# A minibinder on the helical face of AcpXL

The surface covered on the acyl carrier protein AcpXL, from Betaproteobacteria, consisted of helical segments and a connecting loop, with charged side chains scattered among nonpolar ones. An 80-residue minibinder lay across it, presenting mainly β-strands. Every structure and effect described here was computed, and none was measured.

Target sequence: MEADEQIIEFLREELRSIKPALPRDWPLAAHFKQDLNLDSLDLVELVARIEQRYELMIPDADLPGFTSLEALHAYIVERVSA

Starting binder: SNLVYIEMEVEKGTGGQSVFFRFDGKNYRVRVLPDEDDNELTAYLVREDGTVTALSENLEILEEGDDYYRVRILVEPPAQ

In silico complex, binder last:
Amino acid sequence: MEADEQIIEFLREELRSIKPALPRDWPLAAHFKQDLNLDSLDLVELVARIEQRYELMIPDADLPGFTSLEALHAYIVERVSA
Amino acid sequence: SNLVYIEMEVEKGTGGQSVFFRFDGKNYRVRVLPDEDDNELTAYLVREDGTVTALSENLEILEEGDDYYRVRILVEPPAQ
């Protein structure tokens, strides 16, 4: 499994754990709040799991941009690539 | 049980602000985030193990200026 696919797989698995009602598949660009009905606690929890998994410290100012799995994937790839 | 009191200014128009504190050998982060639509602040306790607790019922606005809120957040020391 390529590194990009591993990050996407991780994000999908964590989101299903946080919100079990999510459909099995959803578009990468689906909006977390508008399309997937995540609330702010769900998002903060997802961010905390990302920080732990990838050993990151995500600034508060970056959270507004985390509107979809696609946006999060791009963010993580940029931060974990040396 | 011990209580940790946090007072801070939160700038309006930002994506949020955090305070870090150490208690009983462990590190904690309190994220204070603005609601996108109604300017209400929400607060979250983030632990080292990645667990998160909502603190919004423990957040009090002490003062509101043109460009800031001054808030108090009450955090009960985590036993777990």

Each mutant was made from the baseline, the best design up to that point, and compared with it. All swaps were in the binder.

## Mutant 1

Q17L/R31E/L33Q/A54S was predicted to be strongly affinity-reducing. Binder R31 had formed salt bridges with target E51 and D60, while binder L33 had rested against target D60 and L63. The mutant could not be placed reliably. A glutamate facing carboxylates plausibly turned attraction into repulsion, although the four swaps were not separated.

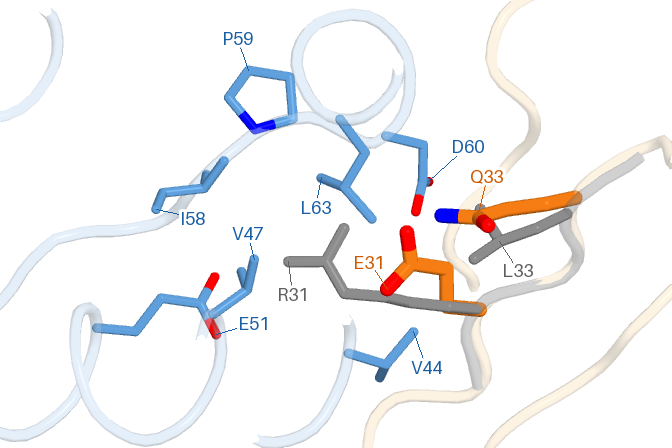
R31E/L33Q overlaid on the earlier pose near target E51, D60 and L63, with old side chains gray, new ones orange and target residues blue. In every panel, a dashed line is a polar contact in that particular model; only those that persist from model to model count as bonds in the text.

## Mutant 2

R29M fell far below the baseline in predicted affinity. Binder R29 had paired with target E51 and D60 and hydrogen-bonded to the backbone of target I58. Methionine is long and flexible but offers neither a charge nor a side-chain hydrogen-bond donor. Since this swap alone left no dependable pose, the arginine's polar network appeared to anchor the complex.

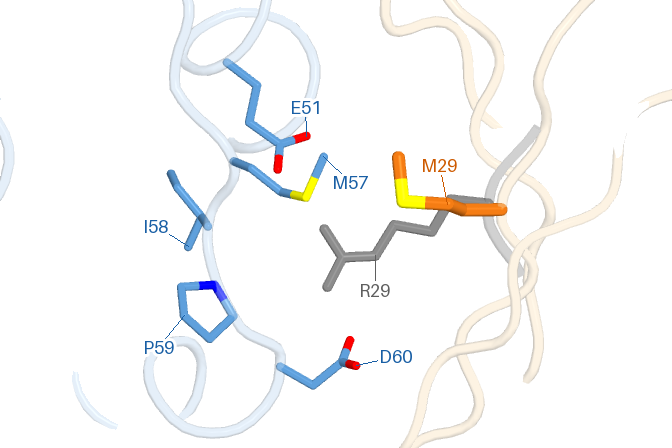
R29M overlaid on the earlier pose near target E51, I58 and D60.

## Mutant 3

After L33Y/E48F/D49V/G50R, the binder showed a large predicted loss of affinity. The swaps replaced the leucine beside target L63 and rebuilt the turn near target Q52, with which binder D49 had shared a backbone hydrogen bond. No trustworthy complex emerged, and crowding at either site could have contributed.

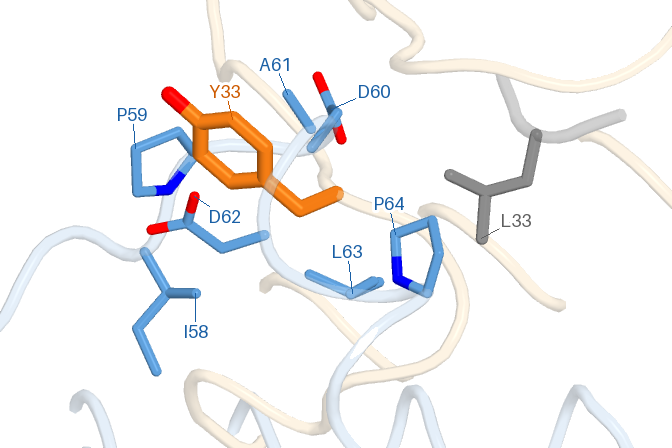
L33Y overlaid on the earlier pose near target D60, L63 and P64.

## Mutant 4

G16A/R29Q/Y44V/E48D was classed as sharply affinity-reducing in the model, and its placement was uncertain. Glutamine can donate hydrogen bonds but cannot reproduce the salt bridges of binder R29. Valine also lacks the reach of binder Y44, whose ring had covered target S40, L41 and V44. Either loss might have mattered.

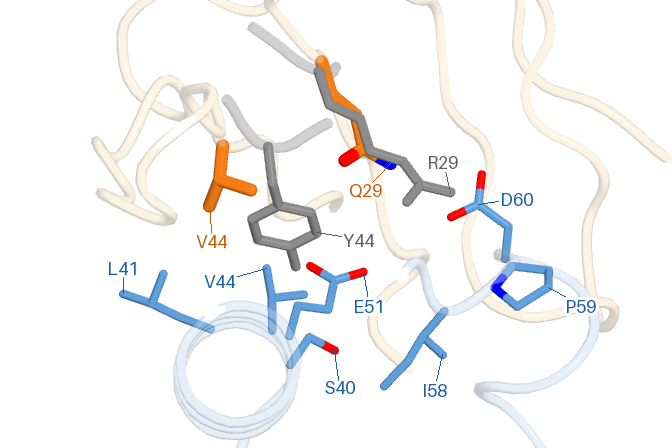
R29Q/Y44V with target S40, L41, V44, E51, I58 and D60.

## Mutant 5

G15A outperformed the baseline in predicted affinity. The binder's loop glycine had only grazed target D60, A61 and P64, whereas alanine nestled against A61 and P64. Its methyl group probably filled a small nonpolar gap and may also have steadied the loop. This mutant became the baseline.

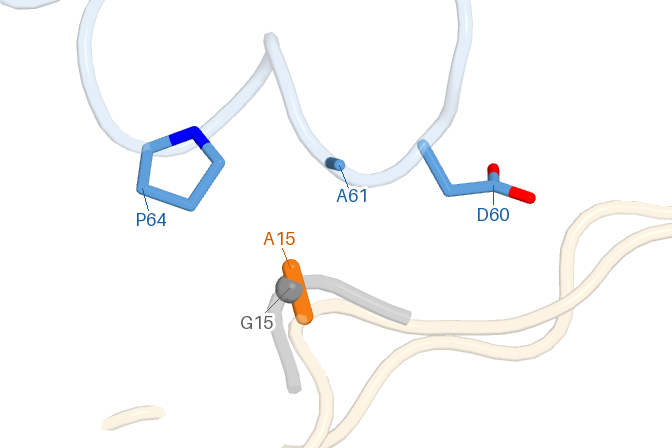
G15A beside target D60, A61 and P64.

## Mutant 6

With G16R/Q17A/L33K/V52H came a steep drop in expected affinity, and the docking became unreliable. Binder L33 had lain against target L63, and binder V52 against target L41, V44 and E45. Lysine and histidine brought polar groups to these largely hydrophobic contacts, a possible but unisolated cause.

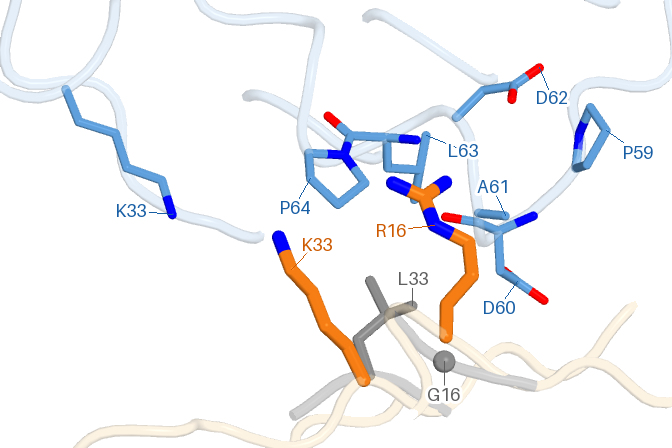
G16R/L33K overlaid on the earlier pose near target K33, D60, L63 and P64.

## Mutant 7

Y44F was predicted to be affinity-neutral. Phenylalanine covered target S40, L41 and V44 as tyrosine had, although binder V52 lost touch with target L41. The ring thus seemed sufficient without its hydroxyl. The baseline kept tyrosine.

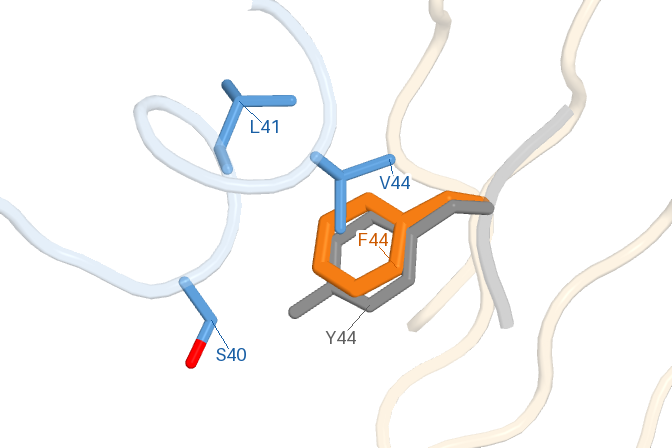
Y44F against target S40, L41 and V44.

## Mutant 8

S18D/L33V/D49E/A54V trailed the baseline badly in modelled affinity, with no convincing pose. Binder S18 had hydrogen-bonded to target D60. Aspartate would replace its hydroxyl donor with a like charge, while valine at binder position 33 would reach less far toward target L63. Their separate effects remained unknown.

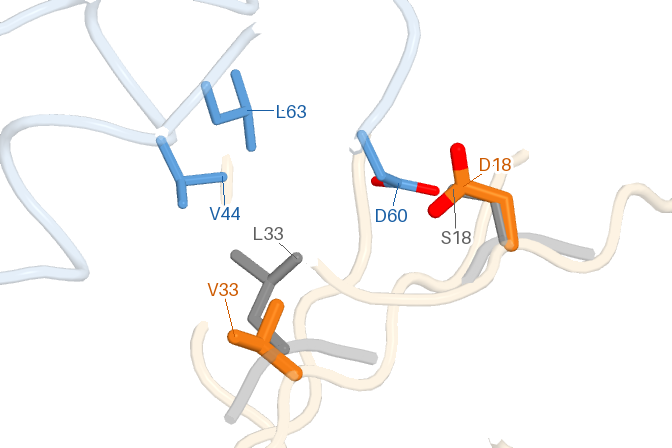
S18D/L33V overlaid on the earlier pose near target V44, D60 and L63.

## Mutant 9

After F20M, predicted affinity stayed level with the baseline. Methionine leaned on target M57, just as phenylalanine had, suggesting that a sizeable nonpolar side chain served here whether aromatic or not. The swap was not carried forward.

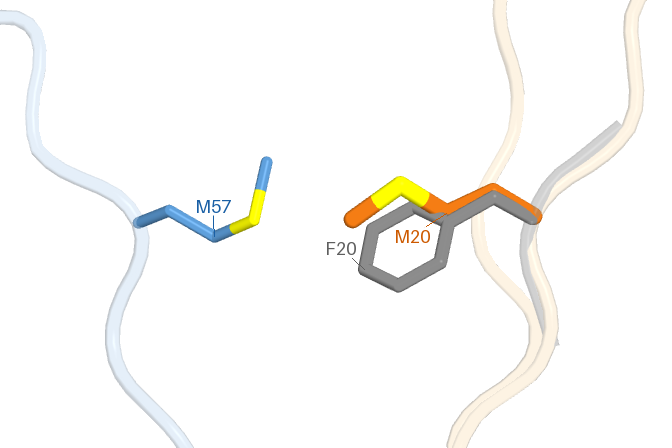
F20M beside target M57.

## Mutant 10

A15I/R31M/L33F/V52I was computed to be severely affinity-reducing. The binder shifted: its I15 moved to target K33, L43 and T67, its F33 to target S40, L43 and V44, and its I52 retained only target V44. Binder M31 touched target V44, V47 and L63 but could not form the arginine's salt bridges. Binder S18 and R29 also lost bonds to target D60. The new, mostly nonpolar contacts apparently did not repay the disrupted polar network.

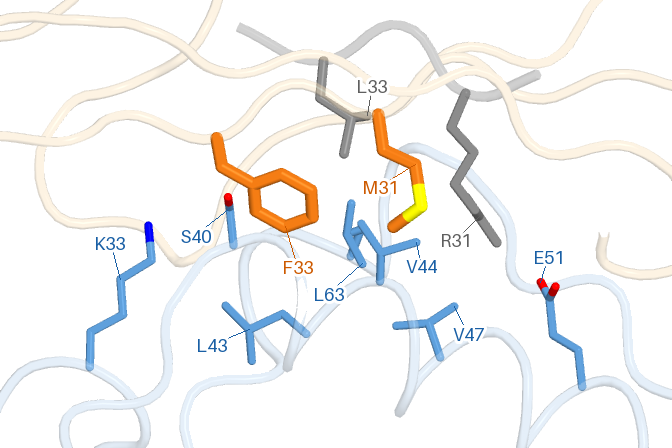
R31M/L33F with target K33, S40, L43, V44, V47, E51 and L63.

## Mutant 11

I6V/A15Y/G16A/N39E underperformed the baseline in predicted affinity. Binder Y15 met target L63 and P64 instead of A61 and P64, and binder A16 pressed against target D60. Positions 6 and 39 of the binder stayed off the interface. Elsewhere, binder R31 lost its salt bridge to target E51, binder L33 left target L63, and binder V52 left target L41. The bulkier loop may have pried these contacts apart.

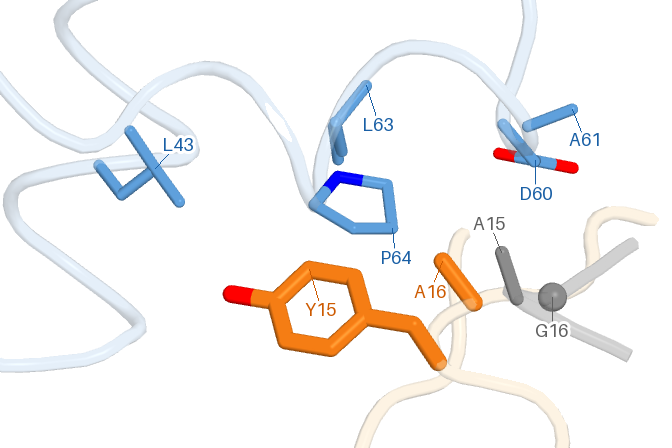
A15Y/G16A near target D60, A61, L63 and P64.

## Mutant 12

Following Q17R/E36W/Y44V/G50N, expected affinity fell heavily and no binding mode was well supported. Tryptophan removed the charge with which binder E36 had paired with target K33. Valine again replaced the ring over target L41 and V44. Both were plausible liabilities, but neither was tested alone.

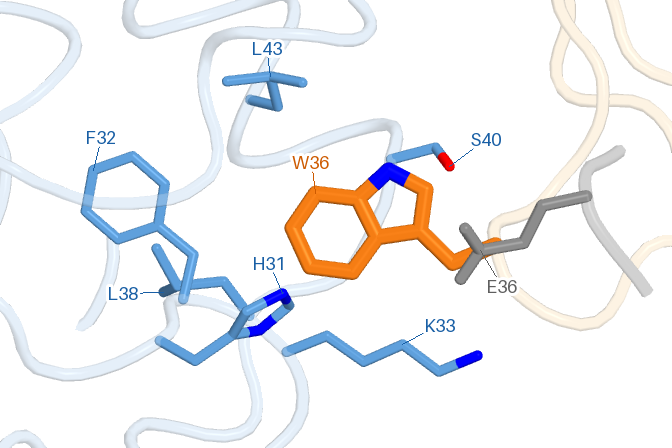
E36W near target F32, K33, L38 and L43.

## Mutant 13

A15E/Q17T/S18E/E36D was predicted to be deeply affinity-reducing, leaving the pose unresolved. Binder A15 had fitted against target A61 and P64, and binder S18 had bonded to target D60. Glutamates at both positions probably brought unwelcome bulk and negative charge to this already acidic region.

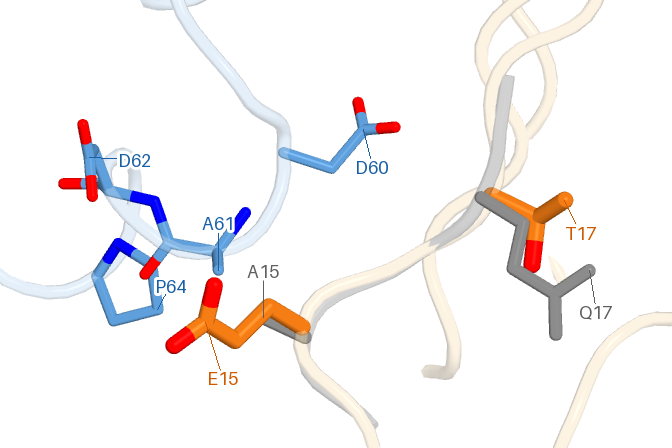
A15E/Q17T overlaid on the earlier pose near target D60, A61, D62 and P64.

## Mutant 14

N39G/Y44F/I73V/P78G surpassed the baseline in computed affinity. Binder F44 kept the contacts with target S40, L41 and V44, but that swap had made no clear difference alone. The other three positions had no persistent target contact before or after, so the contacts did not explain the gain. All four swaps entered the baseline.

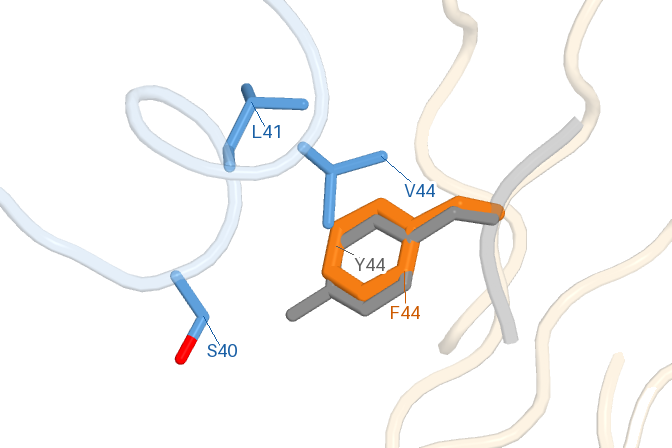
Y44F next to target S40, L41 and V44.

## Mutant 15

After A15F/R29Y/R31I/G50Y, the binder suffered a major loss of predicted affinity and could not be positioned with confidence. Both arginines facing target E51 and D60 were gone, which probably sufficed, given the R29M result. Large rings replacing binder A15 and G50 may have added crowding.

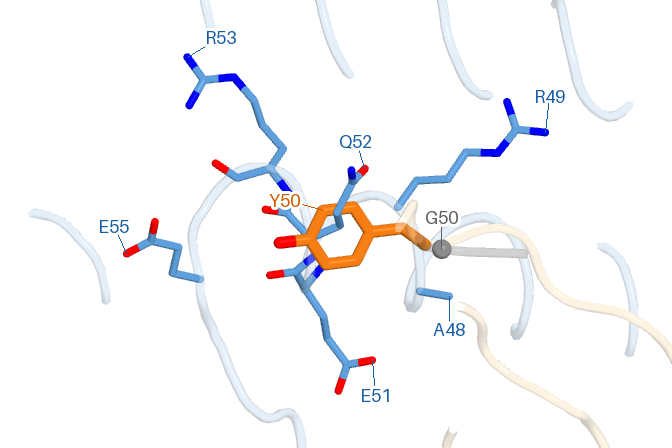
G50Y overlaid on the earlier pose near target A48, R49 and Q52.

## Mutant 16

T14S/Q17A/G50A/P77V was modelled as affinity-enhancing. Binder G50 had only skimmed the target helix, whereas A50 settled against target A48, R49 and Q52. Binder E48 also gained a backbone hydrogen bond with target Q52. Position 17 of the binder still just brushed target D60, and positions 14 and 77 made no lasting contact. The added methyl at position 50 offered the likeliest explanation, though it was not isolated. The whole set became the baseline.

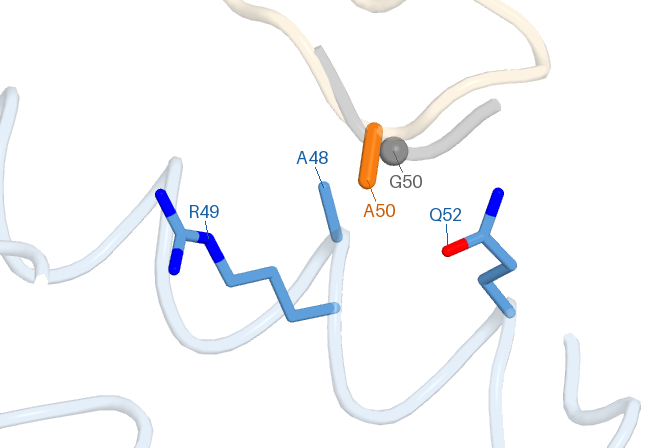
G50A against target A48, R49 and Q52.

## Mutant 17

R29M/E36L/A50L/V52A stood far beneath the baseline in predicted affinity, without a credible pose. It repeated the loss of the binder arginine that bridged target E51 and D60. Leucine might also have crowded target A48 and Q52, and alanine would cover less of target L41 and V44, but R29M could have masked both effects.

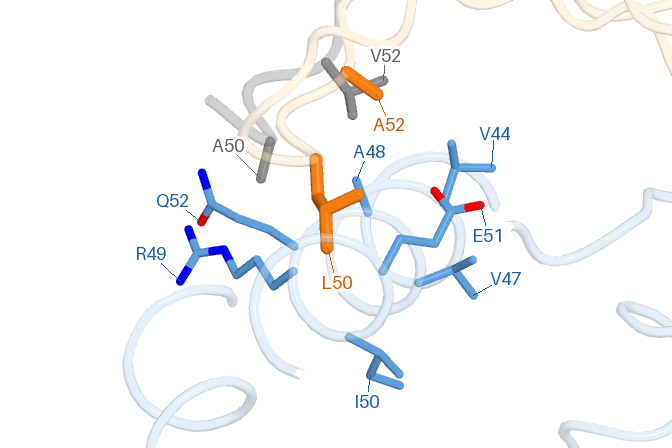
A50L/V52A overlaid on the earlier pose near target V44, A48, R49 and Q52.

## Mutant 18

With T42E, expected affinity remained about the same. Binder T42 had made no regular contact, while glutamate reached target S40 with a hydrogen bond. That bond perhaps only replaced similar bonds to water. The baseline was unchanged.

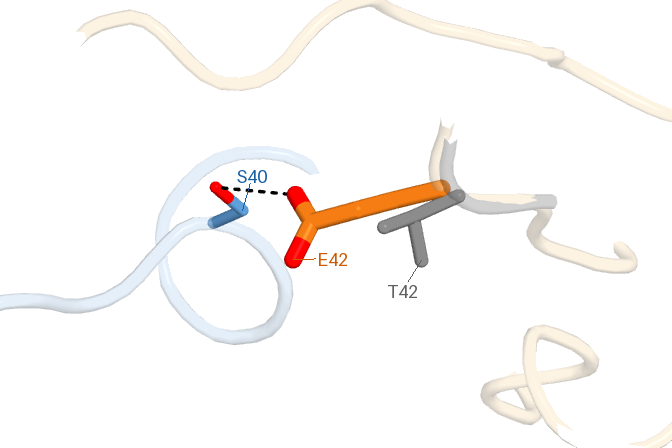
T42E beside target S40.

## Mutant 19

Y5A was affinity-neutral in the prediction. Neither side chain on this first binder strand engaged the target consistently, so removing the ring cost no evident interface contact. The swap was not retained.

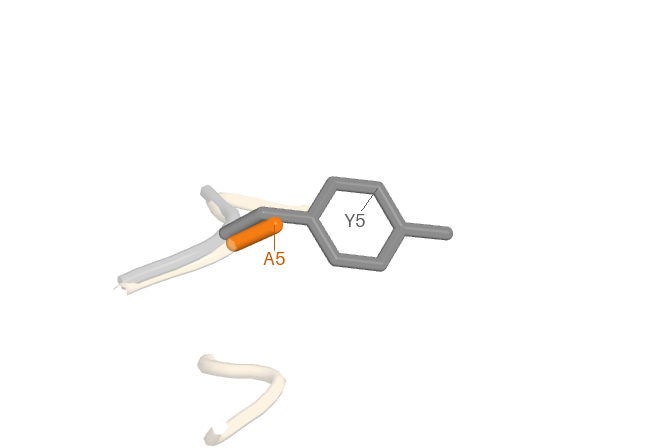
Y5A, with no target residue near enough to be drawn.

## The resulting design

Mutant 16 was the best design overall, combining T14S/G15A/Q17A/N39G/Y44F/G50A/I73V/P77V/P78G. Its predicted affinity far exceeded that of the starting binder, and its interface was modelled with confidence.

Final binder: SNLVYIEMEVEKGSAGASVFFRFDGKNYRVRVLPDEDDGELTAFLVREDATVTALSENLEILEEGDDYYRVRVLVEVGAQ

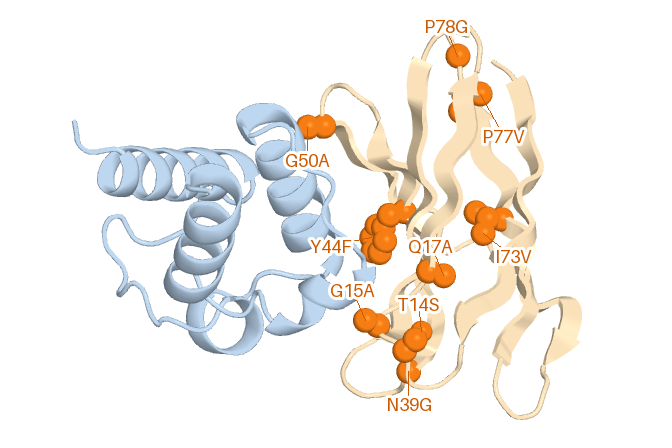
The final complex, with the target pale blue, the binder pale orange and side chains that differ from the start shown as orange spheres.

## What AcpXL wanted from a binder

The predictions favored a positively charged core: binder R29 and R31 paired with target E51, D60 and the I58 backbone, with binder S18 also hydrogen-bonding to D60. The evidence was most direct for R29, since the other two were changed only in combinations.

Around that core they favored nonpolar cover: binder L33 on target L63, phenylalanine or methionine at binder position 20 on target M57, and an aromatic ring at binder position 44 together with binder V52 over target L41 and V44. At the edges, alanine suited binder position 15, against target A61 and P64, and probably position 50, against target A48, R49 and Q52.

The predictions argued against removing either arginine, adding acidic side chains near target D60, replacing binder L33, or putting bulky residues at the two alanine sites. Most of these cautions came from combined swaps and were less certain than the case for keeping binder R29.